Minibinder design against an Alicyclobacillus iron-molybdenum cofactor biosynthesis domain protein

The surface covered by the binder consisted of two helical stretches and nearby loops, with arginine, lysine, glutamine and histidine side chains alongside a few hydrophobic ones. It belonged to the dinitrogenase iron-molybdenum cofactor biosynthesis domain-containing protein of Alicyclobacillus sp. SO9. All structures and binding effects here were model predictions, and experiments might show something different.

Target sequence: MQHMKIAAVIGTDNTTIRPLVEGPVIRIRDTETGEQTELENPGVKAVRGRRIAVVQEMLKHNVDVVIAPPTTFCSHSYQVARQKGIRFWNLESGTKWDDAWKADIPDASAFDTEIAPERLASHHHHH

Starting minibinder, 63 residues: MTEKQKELKRKYPKGYKLAREYLSEEQALFLLEFIEEDLKRGLVNGDPDEEILRLAKEWAADR

Modelled complex:
């Protein structure tokens, strides 16, 4: 069994997996030890390049896999993550952290090297 | 700044300066690391400084 660090951004409800900039916490679990850690998500406070900041923080903590419901990554954050070797656990919107782990422990074949384009967030920010 | 980042800043001084108009120093240096890997793989066509500027604008649009 490969051991990996698997991360997700967790929403303010402390349980739902959210897009990279829509939660205050990055939660990381080590599949070998079961150790779980939480980081303050820099994407909440960043002014520009918010998703890139999240990916950079995850890389600093040696994250191997990111749980990626639809709209978790935009094209640019996806390209950076993929280039740096991050794999994607492509789960559905609304997935809760504990529910992702209640199924069988994921094996390497459960993690994609790519995200389908229709699952990426739009770059258009109309605010 | 790492030694790799110093080397890349020297290699793409115009691109770095352009990127800094849109990104923090840390993000601009990270961008240079990203683009250099694509250049090594032959994935970037045309002027590297123009590609750096294009990506900097795209990265910065994520607010």

At the start, the binder's third helix laid F30 against target I52, Q56 and V80, and F34 against target V80 and Q83. Its fourth helix brought E58 and W59 to target H76, and its tail met target R48 to R51. Each trial mutated the current lead, the best design so far, and was compared with it.

Trial 1 combined W59H and D62G, a pair predicted to be deleterious. Binder W59 had rested on target I52, H76 and V80, while D62 had formed backbone hydrogen bonds and a salt bridge with target R51. The variant could not be placed reliably, and losing either the large ring or the carboxylate could have been responsible.

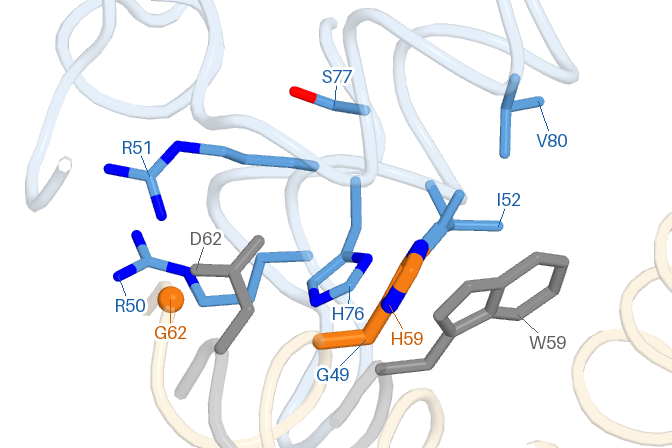
W59H and D62G, with old side chains gray, new ones orange, and target residues including R51, I52, H76 and V80 blue. Here and below, any dashes link polar atoms that lie close in one sampled model; the description keeps to bonds found in a majority of the models.

In trial 2, E50D in the fourth helix was predicted to be beneficial. Neither acid kept steady contact with the target, so local contacts did not explain the gain, although binder R41 acquired a hydrogen bond to the backbone of target Q83. This variant became the current lead.

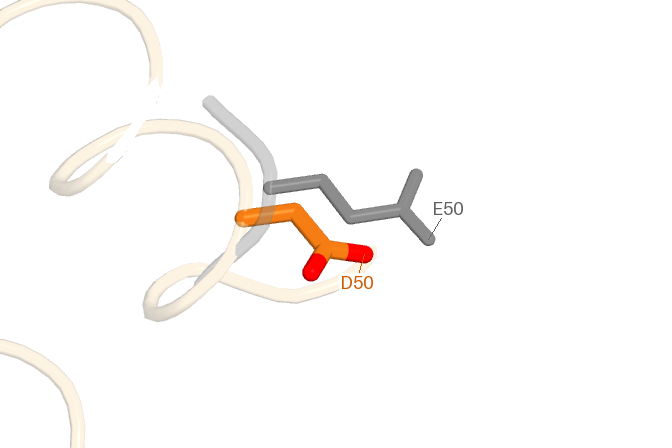
E50D, with no target residue near enough to be drawn.

Trial 3 made D62N and R63K in the tail and was predicted to be severely damaging. Binder R63 had lain against the like-charged target R48, and D62 had paired with target R51. No dependable binding mode emerged. Since lysine keeps its predecessor's charge and asparagine does not, D62N seemed the likelier cause, though it was not isolated.

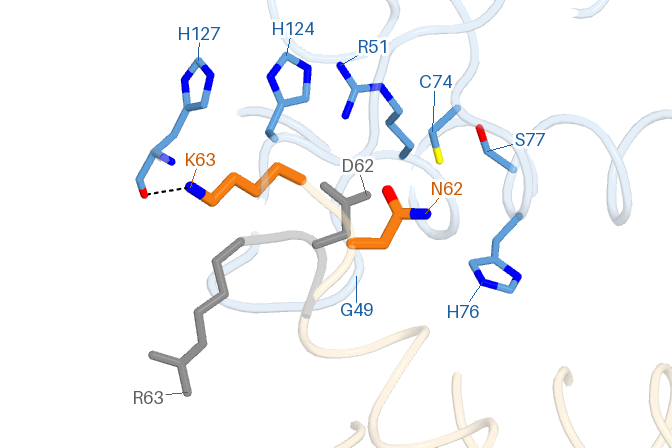
D62N and R63K near target G49, R51 and H76.

F34Y, in trial 4, was predicted to be neutral and was not kept. Tyrosine preserved the packing on target V80 and Q83 and the backbone hydrogen bond to Q83, suggesting room for a hydroxyl. Contact with target Q79 and the hydrogen bond from binder R41 disappeared at no evident cost.

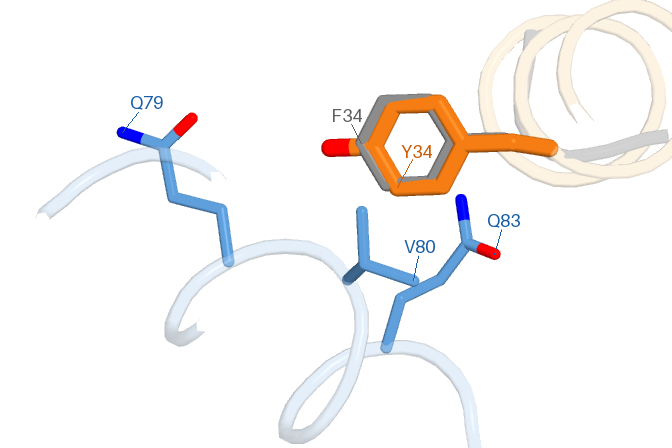
F34Y beside target Q79, V80 and Q83.

Trial 5 introduced E37N in the third helix, which was predicted to be strongly deleterious. The glutamate had leaned on target Q83, and with the shorter, uncharged asparagine the complex could not be modelled with confidence. Reach, charge or asparagine's weaker preference for helices might have mattered.

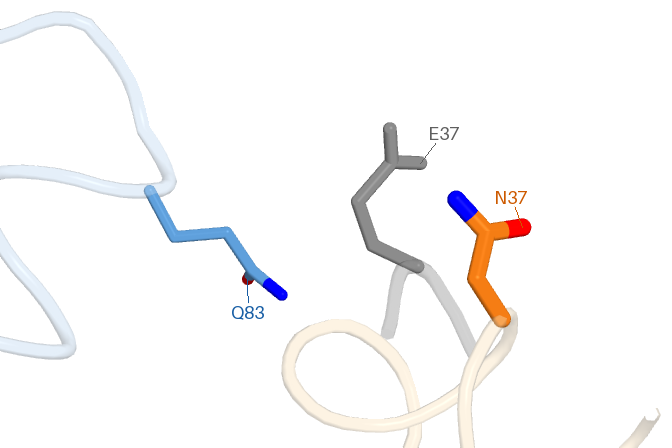
E37N beside target Q83.

W59F was predicted to be highly damaging in trial 6. The tryptophan had covered target I52 and V80 while its backbone bonded to that of target G49. Phenylalanine left the binder's placement uncertain, suggesting that a smaller aromatic ring could not fill this hydrophobic patch.

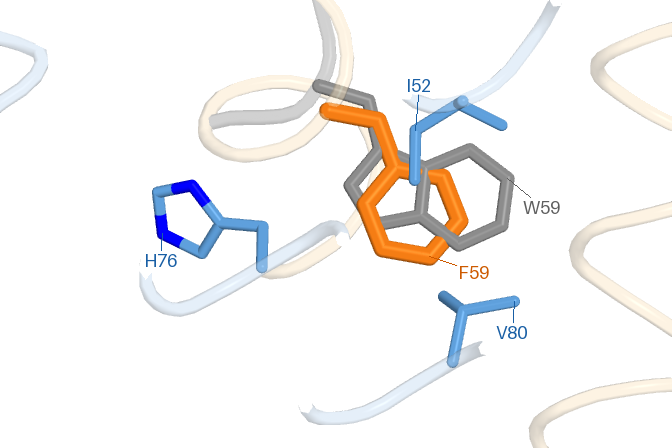
W59F with target I52, H76 and V80.

Trial 7 paired D38E in the third helix with L43K in the following loop and was predicted to be advantageous. Both acids hydrogen-bonded to target Q83, and neither residue at binder position 43 made steady contact. The longer glutamate may have suited the helix or the bond better, but the credit could not be divided. Both mutations entered the current lead.

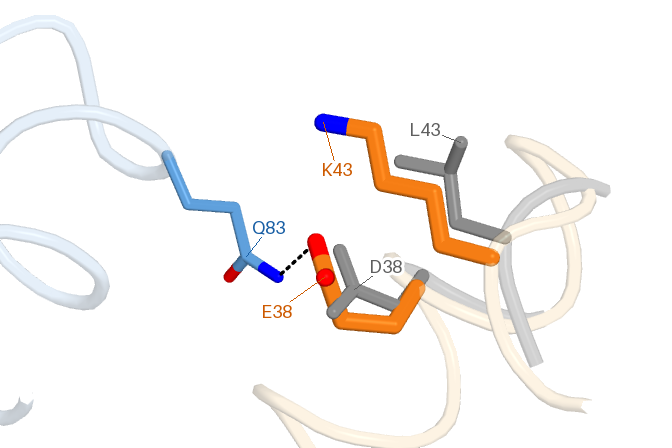
D38E and L43K with target Q83.

In trial 8, E38H with L55T was predicted to be very deleterious. Histidine still hydrogen-bonded to target Q83, and binder E37 gained a bond there too, while threonine lost the leucine's faint contact with target H76. These modest shifts did not account for so large a decline.

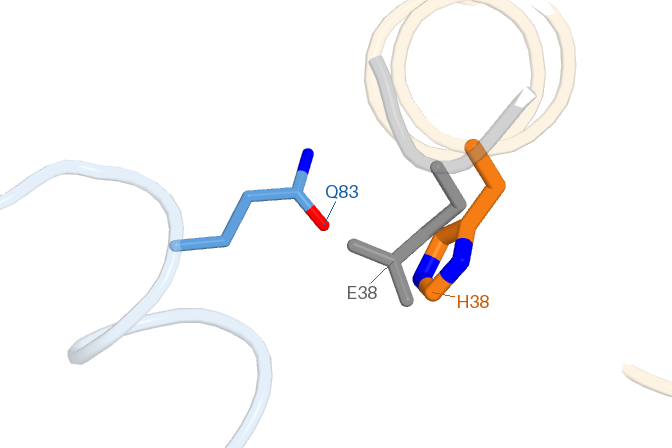
E38H next to target Q83.

E58V, the mutation in trial 9, was predicted to be beneficial and was carried forward. The glutamate in the fourth helix had both packed against and hydrogen-bonded to target H76, whereas valine kept only the packing. A compact nonpolar neighbor apparently suited that ring, perhaps by avoiding the cost of partly burying a charge.

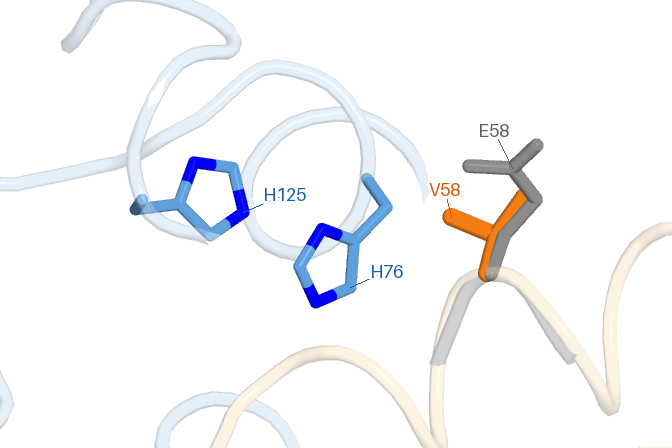
E58V with target H76 and H125.

Trial 10 tested F30Y, predicted to be severely damaging. Binder F30 had nestled among target I52, Q56, L59, V80 and K84, and the tyrosine variant found no convincing position. The added hydroxyl probably lacked room or a polar partner in this largely hydrophobic site.

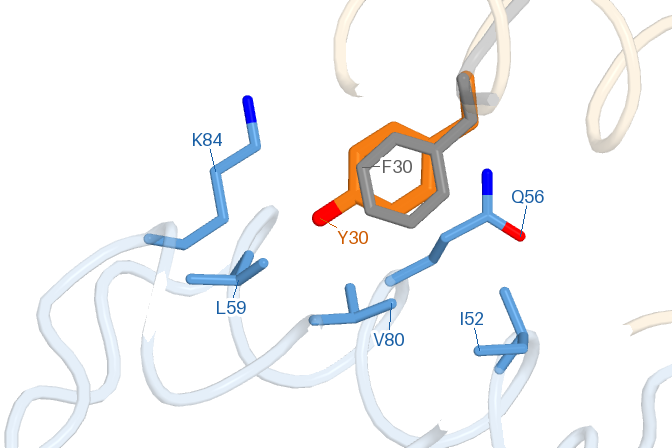
F30Y among target I52, Q56, L59, V80 and K84.

Q27H and E37N together, in trial 11, were predicted to be strongly deleterious. Binder Q27 had hydrogen-bonded to the backbone of target R48 and G49, and E37 had touched target Q83. The new complex was too uncertain to interpret. Because E37N had done similar harm alone, the effect of Q27H remained unknown.

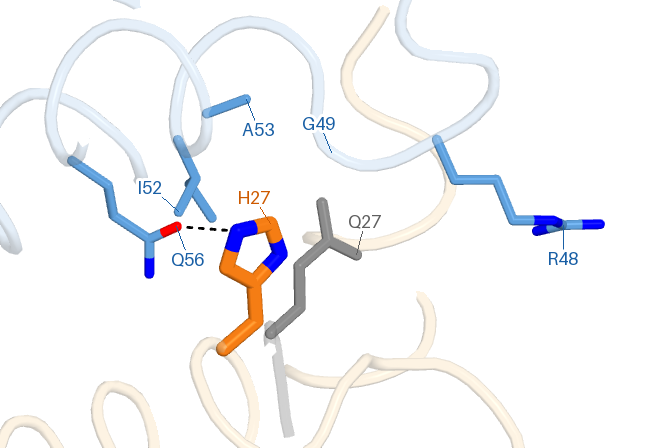
Q27H near target R48, G49 and I52.

Trial 12 joined Y22F to R41E and was predicted to be tolerated, leaving the current lead unchanged. In the second helix, a backbone hydrogen bond between binder Y22 and target R48 gave way to a glancing contact. E41 lost the arginine's bond and packing with target Q83. Both interactions therefore appeared dispensable.

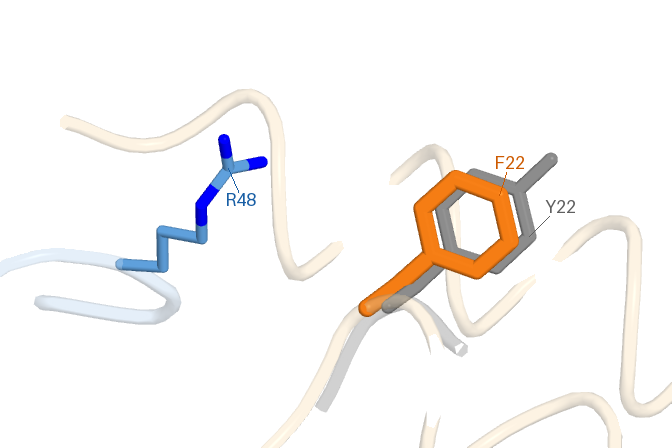
Y22F beside target R48.

In trial 13, E38A was predicted to be highly damaging. Alanine only grazed target Q83, where glutamate had made a hydrogen bond, and a new salt bridge from binder E33 to target K84 did not compensate. The carboxylate seemed to matter here.

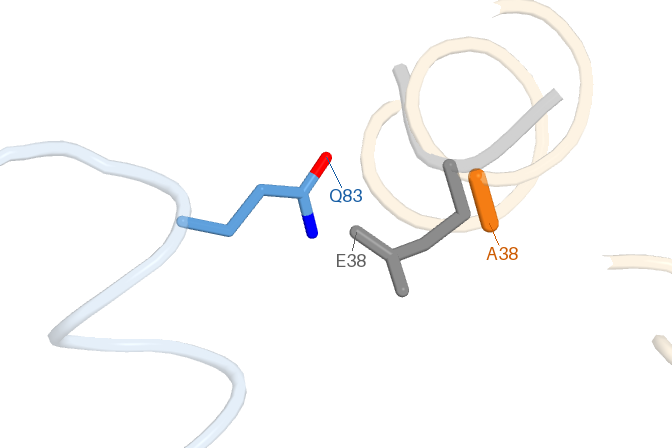
E38A next to target Q83.

D62A was predicted to be very deleterious in trial 14. Aspartate had bonded to the backbone of target R50 and R51, formed a salt bridge with R51 and touched target H76. Alanine merely brushed target G49 and R50, while binder R63 left target R48 and gained a backbone hydrogen bond with R51. The aspartate had probably capped the start of the target helix, where exposed backbone NH groups favor a negative charge.

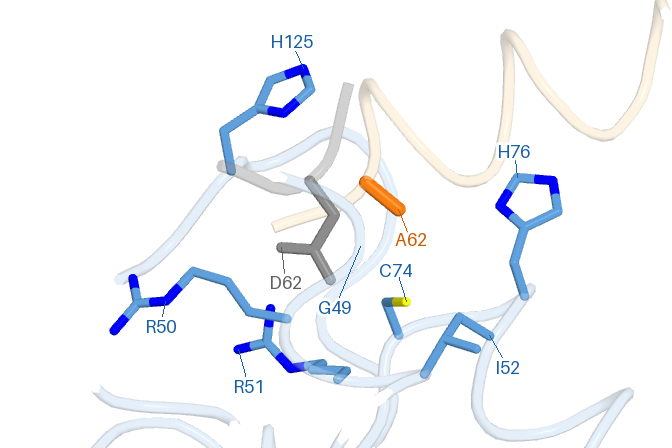
D62A with target G49, R50, R51 and H76.

Trial 15, E37M, was predicted to be damaging. Methionine kept the packing on target Q83, and binder E33 gained a salt bridge to target K84. The penalty was milder than asparagine's had been, suggesting that a long side chain supplied part of what glutamate offered.

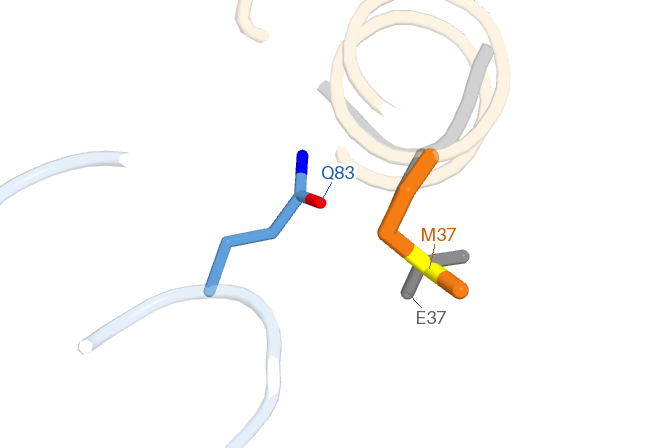
E37M beside target Q83.

For trial 16, F30Y plus D62T was predicted to be severely deleterious. The mutations altered both the ring against target I52 and V80 and the acid paired with target R51, and no trustworthy complex resulted. F30Y alone had been enough for such a loss, so threonine's share was unresolved.

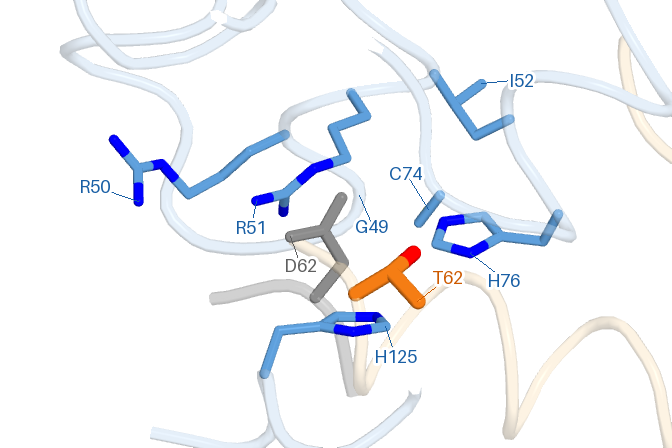
D62T, laid onto the earlier design's pose, near target G49, R50, R51 and H76.

E38N, in trial 17, was predicted to be strongly damaging. Asparagine retained a hydrogen bond to target Q83, and binder E33 again paired with target K84. Together with the histidine and alanine variants, this implied that binder position 38 needed more than a hydrogen bond, plausibly a negative charge near this basic surface.

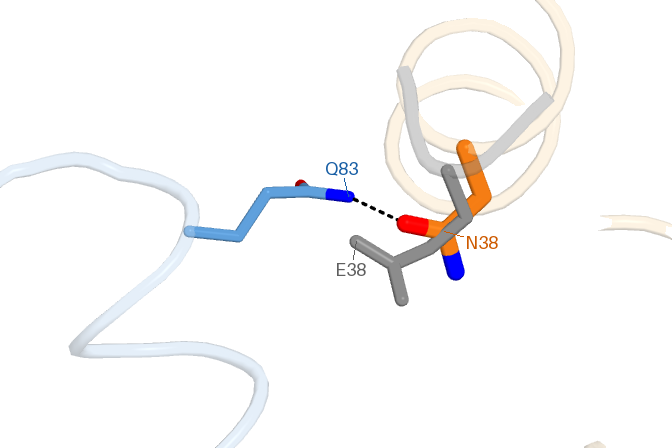
E38N next to target Q83.

Trial 18 combined E38N with A61E and was predicted to be highly deleterious. N38 scarcely reached target Q83, and binder position 61 only skimmed target H126 before and after. Binder E26 and E37 gained hydrogen bonds to target Q56 and Q83, respectively, while binder R41 lost its own. A61E evidently did not rescue E38N.

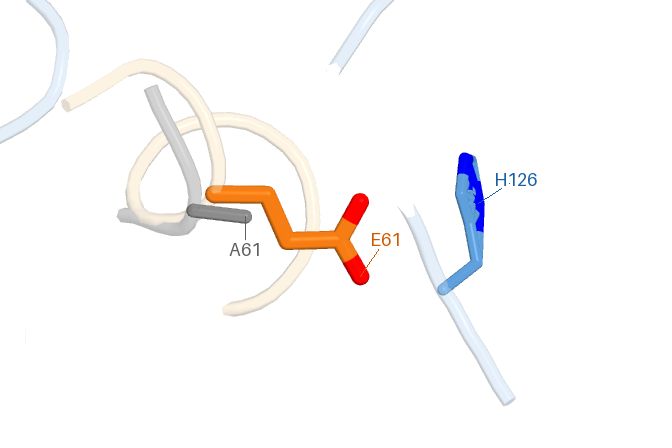
A61E beside target H126.

In trial 19, E37D was predicted to be very damaging. Aspartate still lay against target Q83 and even added a salt bridge to target K84, so the contacts did not explain the result. Aspartate and asparagine both fared worse than methionine here, pointing to length or helix preference ahead of charge.

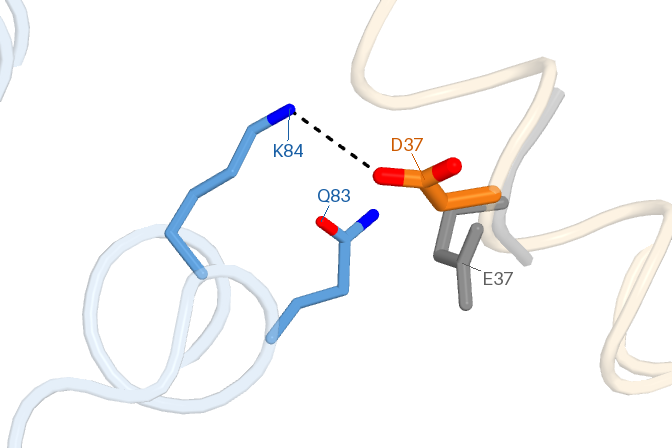
E37D with target Q83 and K84.

The best design overall was that of trial 9, carrying D38E, L43K, E50D and E58V. Together these were predicted to be strongly beneficial relative to the start, and the interface was modelled with confidence.

Final sequence: MTEKQKELKRKYPKGYKLAREYLSEEQALFLLEFIEEELKRGKVNGDPDDEILRLAKVWAADR

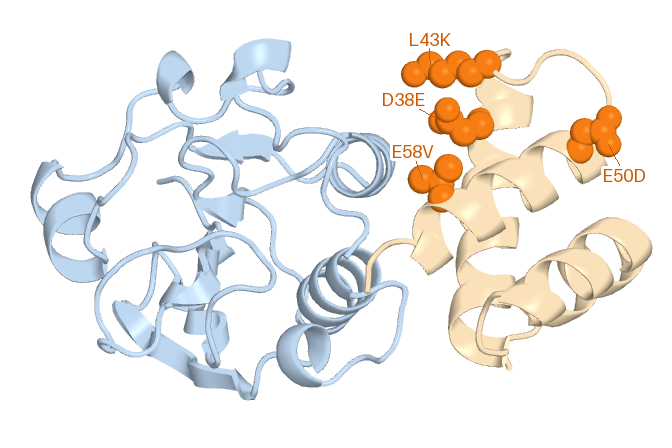
The final complex, with the target pale blue, the binder pale orange and side chains that differ from the start as orange spheres.

The predictions favored a binder with phenylalanine at position 30 and tryptophan at 59 over target I52 and V80, and aspartate at 62 against the backbone of target R50 and R51 and the charge of R51. Around target Q83 they favored glutamates at binder positions 37 and 38, with phenylalanine or tyrosine at 34. Valine was preferred to glutamate at binder position 58, beside target H76. The changes to avoid, by the same predictions, were a hydroxyl on binder F30, a smaller ring at 59, loss of the acid at 38 or 62, and a shorter or uncharged side chain at 37, even when the model showed a new hydrogen bond or salt bridge in exchange.